The target is the ubiquitin-like protein ATG12 from Gamasina, possibly a single domain of it, and the binder is a 122-residue nanobody. All structures and changes in binding described here come from computation, not experiment.

Target sequence: MEGVPEKIDVLLKPTGDAPILKIQKFSVRSELPVSDLVLNIKKLAKLQPSESVFLYVNQAFAPALDEKLATLFEVYATNGKLVLHYATTEAWG

Starting nanobody: QVQLQESGGGSVQAGGSLTLSCAASGYDSSYYYMGWFRQAPGKENEGVAAISKSDGSTTYADSVKGRFTISRDNAKDTVYLRMNSLKPEDTAIYYCASSNFDFFTPEGALYWGQGTQVTVSS

Predicted structure:
């Protein structure tokens, strides 16, 4: 798929009691799966291996862990950015 | 799971040259950036040079531009930092770092090496 850049901008926003990152906007390779991004966020937020991170798109749904960021960017990006929210507790409501 | 191993540090007189190497092992072929940071005792950790895996683009700290060159051998998953015209101010522990994120500050790095000492005597 040549329509999605090799690197994409992602804005990571905390929700609930999730740690606030010093840097929230990242340029990231578009073929990265959601599962790898979750692990990367855990390392950035300095969470213990036993702690969980949950990602959400547009505050509406959790993407599949094997989904590529390229696919999410193509569908959900606005103003050249893919906005993702992260939490340390699973959302419900 | 990703390991970064620095080598090439040592002592050199001002005006001399050194080349640092950082070999990566594990699942680092997916990492977007690799680079070098340095920290002298009592000083902030600072970015020195970084290189993108995909297109080879580079970023340098102003203090090293024209003297240091970062390069990457993608076949060996190794980055090099060629340091020329070394000054006593370049004395520091040099750390290799990698990330899937564009980074030039310590907060963006995901994996760190153990560090290698570079000492430049006047």
């Amino acid at each position: 798929m040549e329509g999605v850049p090799e690197k994409i901008d992602v804005l990571l926003k905390p929700t609930g009691d999730a740690p606030i990152l010093k840097i929230q906007k990242f340029s990231v390779r578009s073929e990265l799966p959601v599962s790898d991004l979750v692990l990367n966020i855990k390392k950035l937020a300095k969470l213990q291996p036993s702690e969980s991170v949950f990602l959400y798109v547009n505050q509406a749904f959790a993407p599949a862990l094997d989904e590529k960021l390229a696919t999410l960017f193509e569908v959900y990006a606005t103003n050249g950015k893919l906005v993702l929210h992260y939490a340390t507790t699973e959302a419900w409501g | 799971q990703v390991q970064l191993q620095e080598s090439g540090g040592g002592s050199v007189q001002a005006g001399g040259s050194l080349t640092l190497s950082c070999a990566a092992s594990g699942y680092d072929s997916s990492y977007y950036y690799m680079g070098w940071f340095r920290q002298a005792p009592g000083k902030e950790n600072e970015g020195v040079a970084a290189i993108s895996k995909s297109d080879g683009s580079t970023t340098y700290a102003d203090s090293v531009k024209g003297r240091f060159t970062i390069s990457r051998d993608n076949a060996k998953d190794t980055v090099y930092l060629r340091m020329n015209s070394l000054k006593p101010e370049d004395t520091a522990i040099y750390y290799c770092a990698s990330s899937n994120f564009d980074f030039f500050t310590p907060e963006g790095a995901l994996y760190w090496g153990q560090g290698t000492q570079v000492t430049v005597s006047s």

Residues are numbered sequentially along each chain, without an antibody numbering scheme. The starting design leans on its CDR3 loop. Its Phe101 sits among target Phe26, Val28, Leu37, Asn40 and Leu44, where a strand meets a helix. Binder Asn100 hydrogen-bonds to target Asn40, and binder Asp102 pairs backbone to backbone with target Ser27. Further along, binder Thr105 touches target Ile23, Glu107 forms a salt bridge with target Lys22, and Leu110 and Tyr111 rest against the target helix.

Every mutation is in the nanobody. Each mutant is made from and compared with the reference, the best design so far, beginning with this one.

Q: In CDR3, Asn100 touches target Leu32 and hydrogen-bonds to target Asn40, while Phe103 has no consistent partner. Is Asn100Leu + Phe103Tyr predicted to be a stronger binder?

A: No, it is predicted to be weaker, and the mutant cannot be placed reliably on the target. Leucine's side chain cannot hydrogen-bond, which may be the cost, but the hydroxyl added at 103 could also contribute.

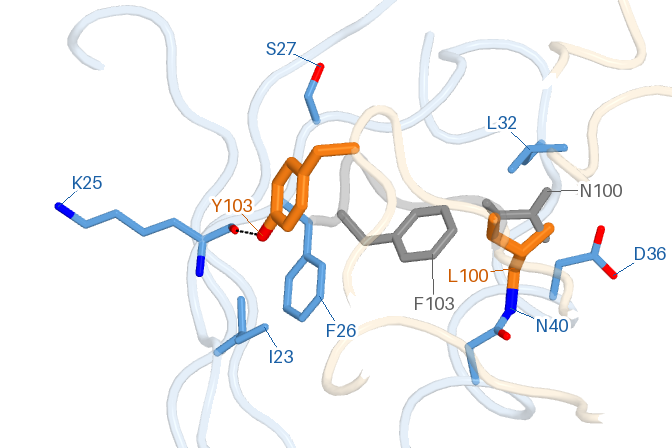
Asn100Leu + Phe103Tyr near target Phe26, Leu32 and Asn40, with old side chains in gray, new ones in orange and target residues in blue. These views use one predicted model apiece and draw its polar contacts as dashes; only those that persist from model to model count as bonds in the text.

Q: Ser54, in CDR2, grazes target Glu6. Does computed binding rise after Ser54Asn?

A: No, computed binding falls, and the docking becomes uncertain. So faint an original contact does little to explain the loss.

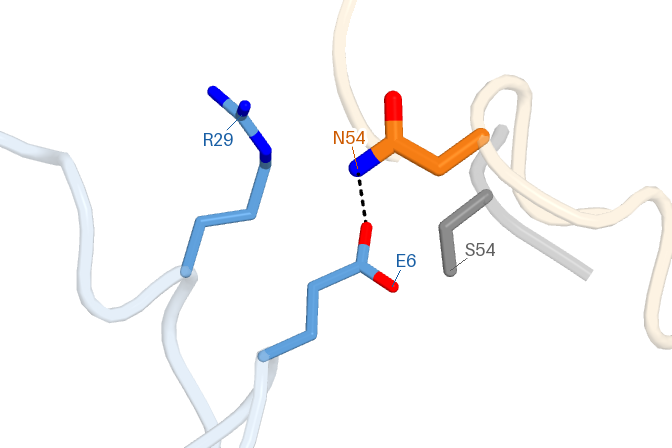
Ser54Asn with target Glu6 and Arg29.

Q: Asn100 bonds to target Asn40, and its CDR3 neighbour Phe101 occupies the largely nonpolar patch between the target's strand and helix. What is the predicted effect of Asn100Asp + Phe101Leu on complex formation?

A: Complex formation is predicted to be disfavoured, with no dependable arrangement emerging. Aspartate gives up a hydrogen-bond donor and puts a charge beside target Leu32, while leucine is smaller than the ring it replaces. This pair cannot tell us which matters.

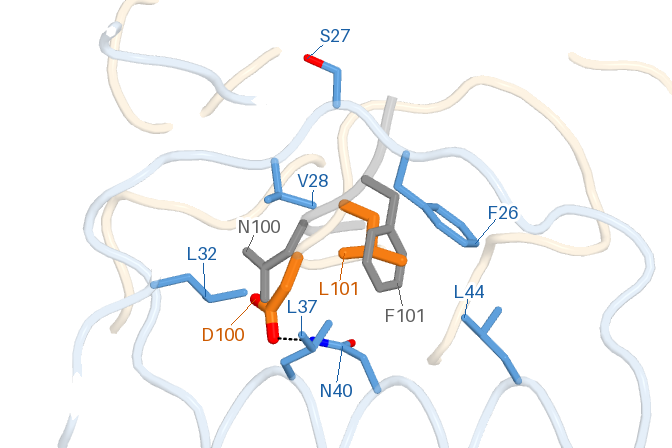
Asn100Asp + Phe101Leu with target Phe26, Val28, Leu32, Asn40 and Leu44.

Q: Tyr31, in CDR1, has no lasting contact with the target, and Gly108, in CDR3, brushes target Leu44. Is Tyr31Ile + Gly108Ser expected to bind more strongly?

A: Yes, it is predicted to be much stronger, and it becomes the reference. The nanobody shifts on the target. The backbone of Ile31 hydrogen-bonds to target Arg29, and Ser108 lightly touches target Asn40 and Leu44. Binder Ser30 now meets target Leu32, and binder Tyr32 lies against target Ser27 and Val28. In exchange, binder Glu107 loses its salt bridge to target Lys22, and binder Leu110 leaves target Lys43. Bringing CDR1 into the interface probably explains the gain, though neither mutation can take the credit alone.

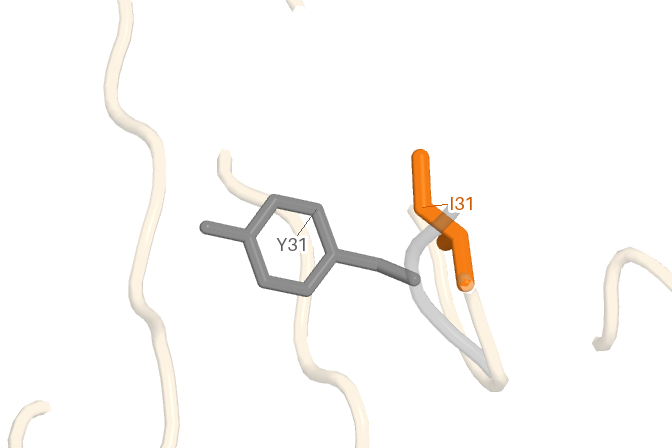
Tyr31Ile, with no target residue near enough to be drawn.

Q: Ile31 holds target Arg29 through a backbone hydrogen bond. Does modelled binding rise after Ile31Asp?

A: No, modelled binding falls sharply, and the nanobody has no well-defined position. An acid near an arginine looks attractive, but the existing bond uses the main chain. Aspartate may disturb the loop shape that presents it.

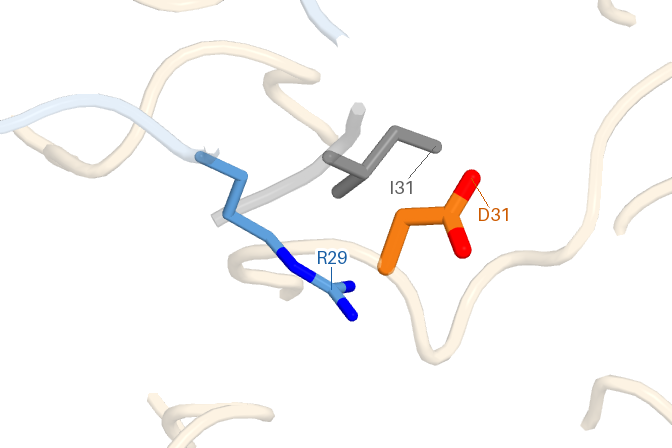
Ile31Asp overlaid on the reference's pose, with target Arg29.

Q: In CDR3, the backbone of Ala109 bonds to target Lys43, and Leu110 rests on target Leu39. How is Ala109Asp + Leu110Gln predicted to affect complex formation?

A: It is predicted to be strongly disfavoured, and no trustworthy complex results. Two nonpolar side chains become polar beside the target helix, where shedding their water may be costly. Their separate effects are unknown.

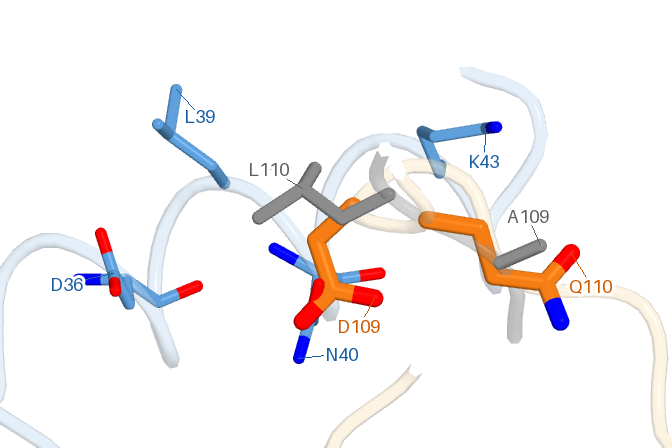
Ala109Asp + Leu110Gln overlaid on the reference's pose, with target Asp36, Leu39, Asn40 and Lys43.

Q: Ser108 skims Asn40 and Leu44 on the target helix. Is Ser108Asp predicted to be a stronger binder?

A: No, it is predicted to be far weaker, with its placement unresolved. Glycine and serine both fit here, so a larger, charged group beside target Leu44 is the likely problem.

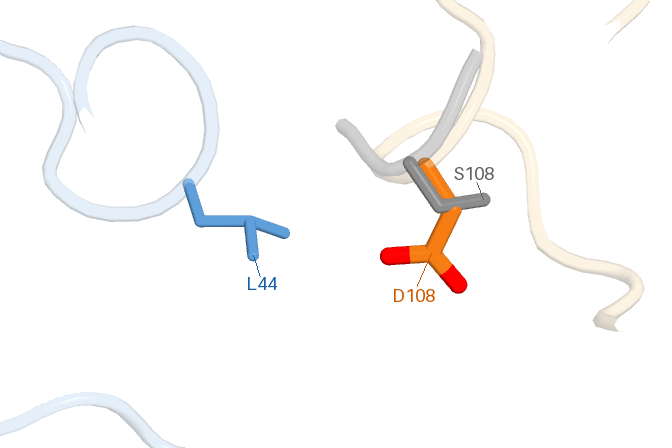
Ser108Asp overlaid on the reference's pose, with target Leu44.

Q: Asp28, in CDR1, makes no persistent contact with the target. Does predicted binding rise after Asp28Ile?

A: Yes, predicted binding rises, and this mutant is the new reference. Ile28 itself only brushes target Arg29, but its neighbours engage. Binder Tyr27 bonds to the backbone of target Glu31 and lies against target Pro33, and binder Ser29 meets target Glu31. Binder Phe103 loses a contact with target Leu44. Removing a negative charge may let CDR1 settle nearer the target's acidic Glu31 and Asp36.

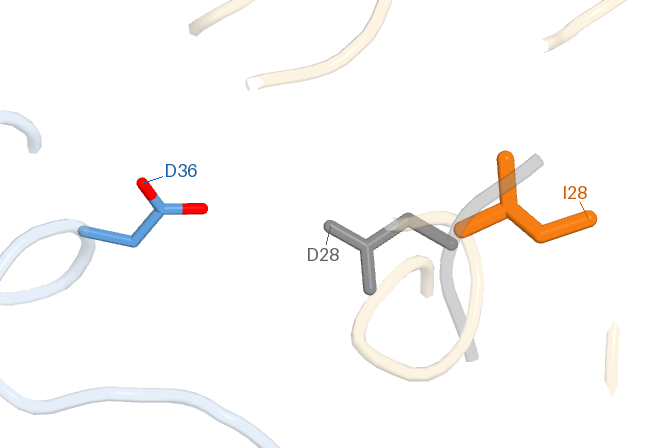
Asp28Ile with target Asp36.

Q: With Ile28 in place, Ile31 still makes its backbone bond to target Arg29. What is predicted for complex formation with Ile31Asp in this setting?

A: Complex formation is again predicted to be heavily disfavoured, with no settled docking. The same result in two backgrounds suggests that aspartate suits this position poorly.

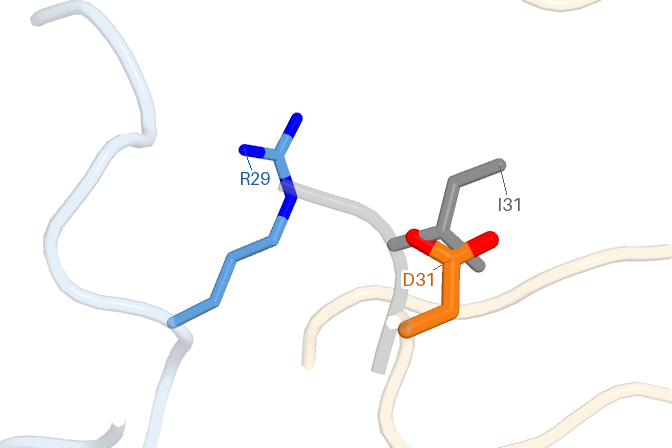
Ile31Asp with target Arg29.

Q: Ile31 bonds to target Arg29, and Leu110 now lies along target Asp36, Leu39 and Asn40. Is Ile31Thr + Leu110Ile modelled as a stronger binder?

A: No, it is modelled as much weaker. Thr31 keeps the backbone bond, while Ile110 touches target Asn40 and Lys43, leaving Asp36 and Leu39. Binder Tyr27 and Ser29 lose their hold on the target's Glu31–Pro33 loop. Either threonine's polarity or isoleucine's earlier branching could tilt the nanobody. Keeping the bond to target Arg29 is evidently not enough.

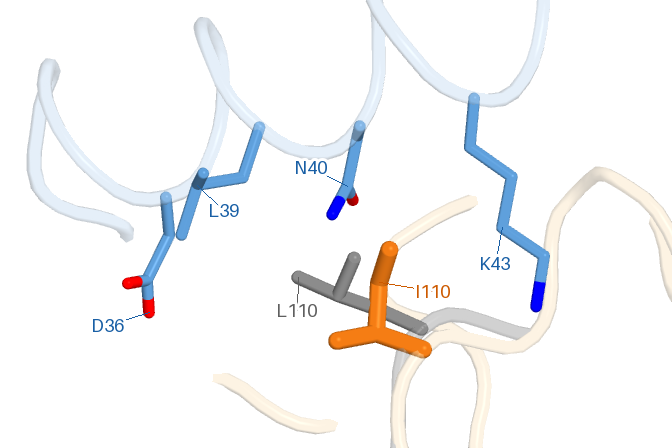
Leu110Ile with target Asp36, Leu39, Asn40 and Lys43.

Q: Asp55, in CDR2, forms a salt bridge with target Lys7. Does computed binding rise after Asp55Val?

A: No, computed binding stays about flat, so the reference is kept. Val55 has no regular partner on the target. The lost bridge probably adds little, as is common for ion pairs exposed to water.

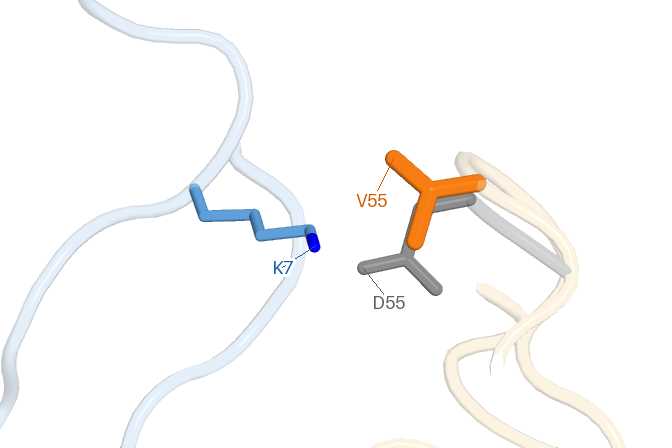
Asp55Val with target Lys7.

Q: Tyr111, at the end of CDR3, leans on target Asp36 and hydrogen-bonds to it. What effect is Tyr111Arg predicted to have on complex formation?

A: It is predicted to leave complex formation essentially unaffected, and the reference stands. Arg111 makes a salt bridge with target Asp36, apparently an even trade for tyrosine's hydrogen bond and ring contact.

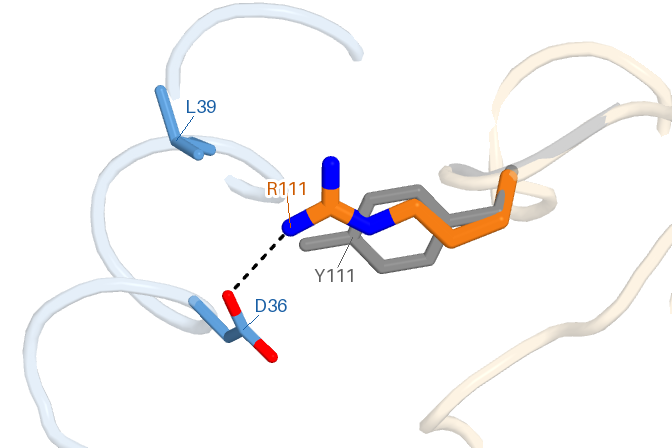
Tyr111Arg with target Asp36 and Leu39.

Q: Asp102, in CDR3, touches target Phe26 and Ser27, and bonds to the Ser27 backbone through both its main chain and its side chain. Is Asp102Phe expected to be a stronger binder?

A: No, it is expected to be far weaker, and no convincing fit is found. Phenylalanine cannot make the side-chain bond, and its bulk may disrupt the backbone pairing too.

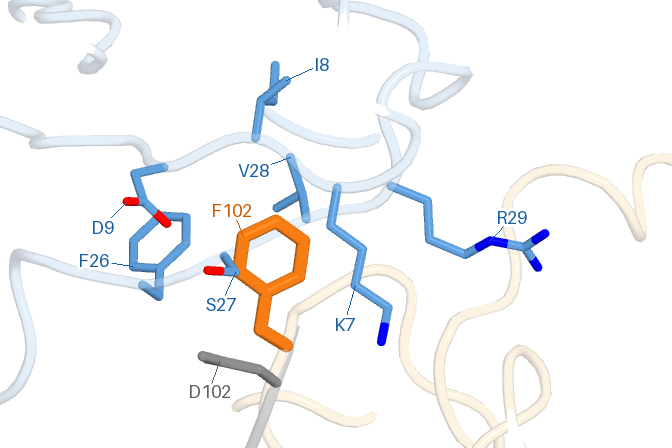
Asp102Phe overlaid on the reference's pose, with target Lys7, Phe26, Ser27 and Val28.

Q: Tyr32, in CDR1, covers target Lys7, Ser27 and Val28, and Ser108 grazes target Asn40 and Leu44. Does predicted binding rise after Tyr32Thr + Ser108Asp?

A: No, predicted binding falls steeply, leaving the orientation in doubt. Threonine probably cannot cover the same surface as the ring. However, Ser108Asp alone was very damaging in the previous reference, so the cost of Tyr32Thr remains unknown.

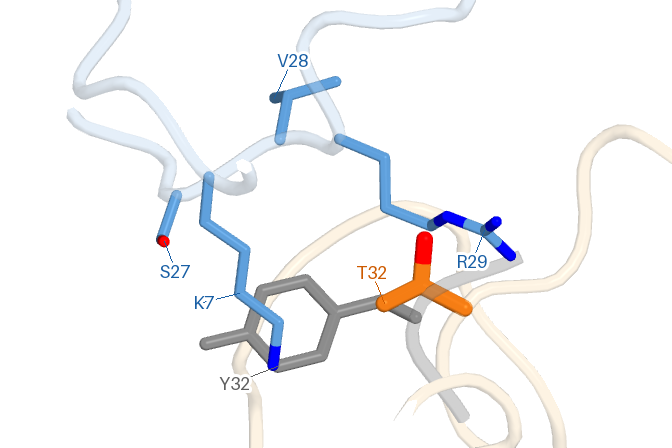
Tyr32Thr with target Lys7, Ser27, Val28 and Arg29.

Q: Ser29 makes a backbone bond to target Arg29 and touches target Glu31, while Phe101 contacts target Phe26, Val28, Leu37, Asn40 and Leu44. What is the predicted outcome of Ser29Tyr + Phe101Asn for complex formation?

A: Complex formation is predicted to be strongly disfavoured, and the binding mode is unclear. Tyrosine may crowd CDR1, and asparagine puts a polar amide into a greasy patch. Either could be responsible.

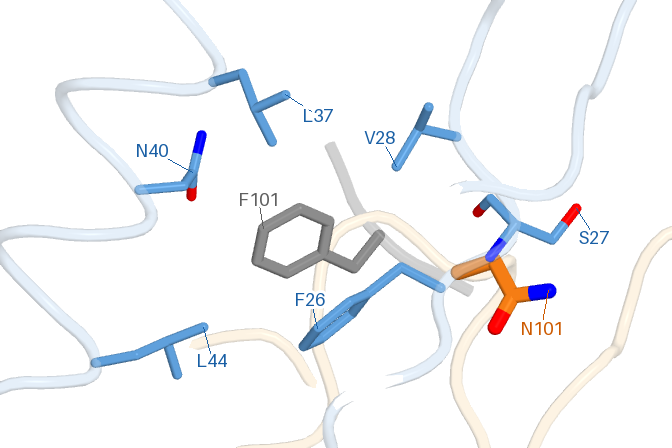
Phe101Asn with target Phe26, Val28, Leu37, Asn40 and Leu44.

Q: Phe101 occupies that same patch, reaching from target Phe26 across to Leu44. Is Phe101Leu predicted to be a stronger binder?

A: Yes, it is predicted to be stronger, and it becomes the reference. Leu101 keeps only target Phe26 and Asn40 as partners, but binder Asn100 gains a hydrogen bond to target Asp36, and binder Phe103 returns to target Leu44. A smaller side chain that is still nonpolar may let CDR3 seat more closely. The earlier loss with Asn100Asp + Phe101Leu could therefore reflect the aspartate or the different starting pose.

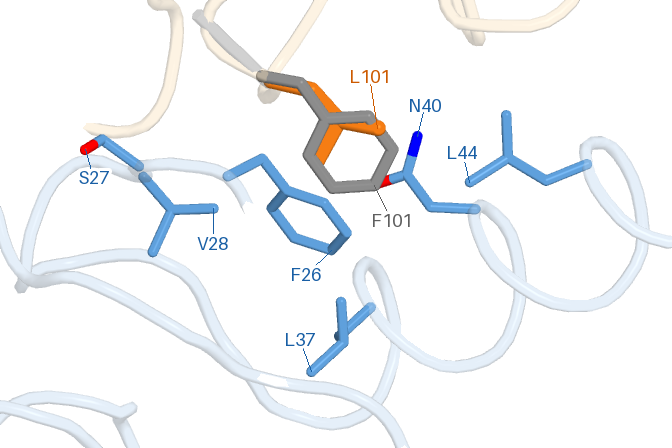
Phe101Leu with target Phe26, Val28, Leu37, Asn40 and Leu44.

The best design overall carries Asp28Ile + Tyr31Ile + Phe101Leu + Gly108Ser. It is predicted to bind far better than the starting nanobody, and its interface is modelled with confidence.

Final nanobody: QVQLQESGGGSVQAGGSLTLSCAASGYISSIYYMGWFRQAPGKENEGVAAISKSDGSTTYADSVKGRFTISRDNAKDTVYLRMNSLKPEDTAIYYCASSNLDFFTPESALYWGQGTQVTVSS

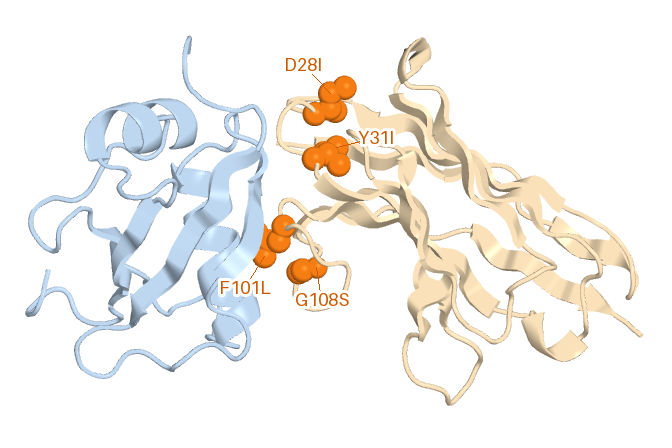
The whole final complex, with the target in pale blue, the binder in pale orange and side chains that differ from the start as orange spheres.

The predictions favour a binder that grips the target's Phe26–Arg29 strand and Asp36–Leu44 helix together, with CDR1 reaching the loop between them. In CDR3, they favour leucine over phenylalanine at 101, Phe103 against target Ile23, Phe26 and Leu44, and Asp102 bonding to target Ser27. Along the helix, the best design uses Asn100 to bond to target Asp36 and Asn40, a small, uncharged residue at 108, and Leu110 on target Leu39. Tyrosine and arginine at 111 serve about equally, and the salt bridge from binder 55 appears dispensable.

In CDR1, the favoured arrangement has isoleucine at 28 and 31, backbone bonds from 29 and 31 to target Arg29, Tyr27 on the target loop and Tyr32 on the strand. The predictions argue most clearly against aspartate at 31 or 108 and phenylalanine at 102, and, in the starting pose, against asparagine at 54. Polar replacements at 101, 109 and 110, and substitutions at 29, 32, 100 and 103, also warrant caution, though these were tried only in pairs.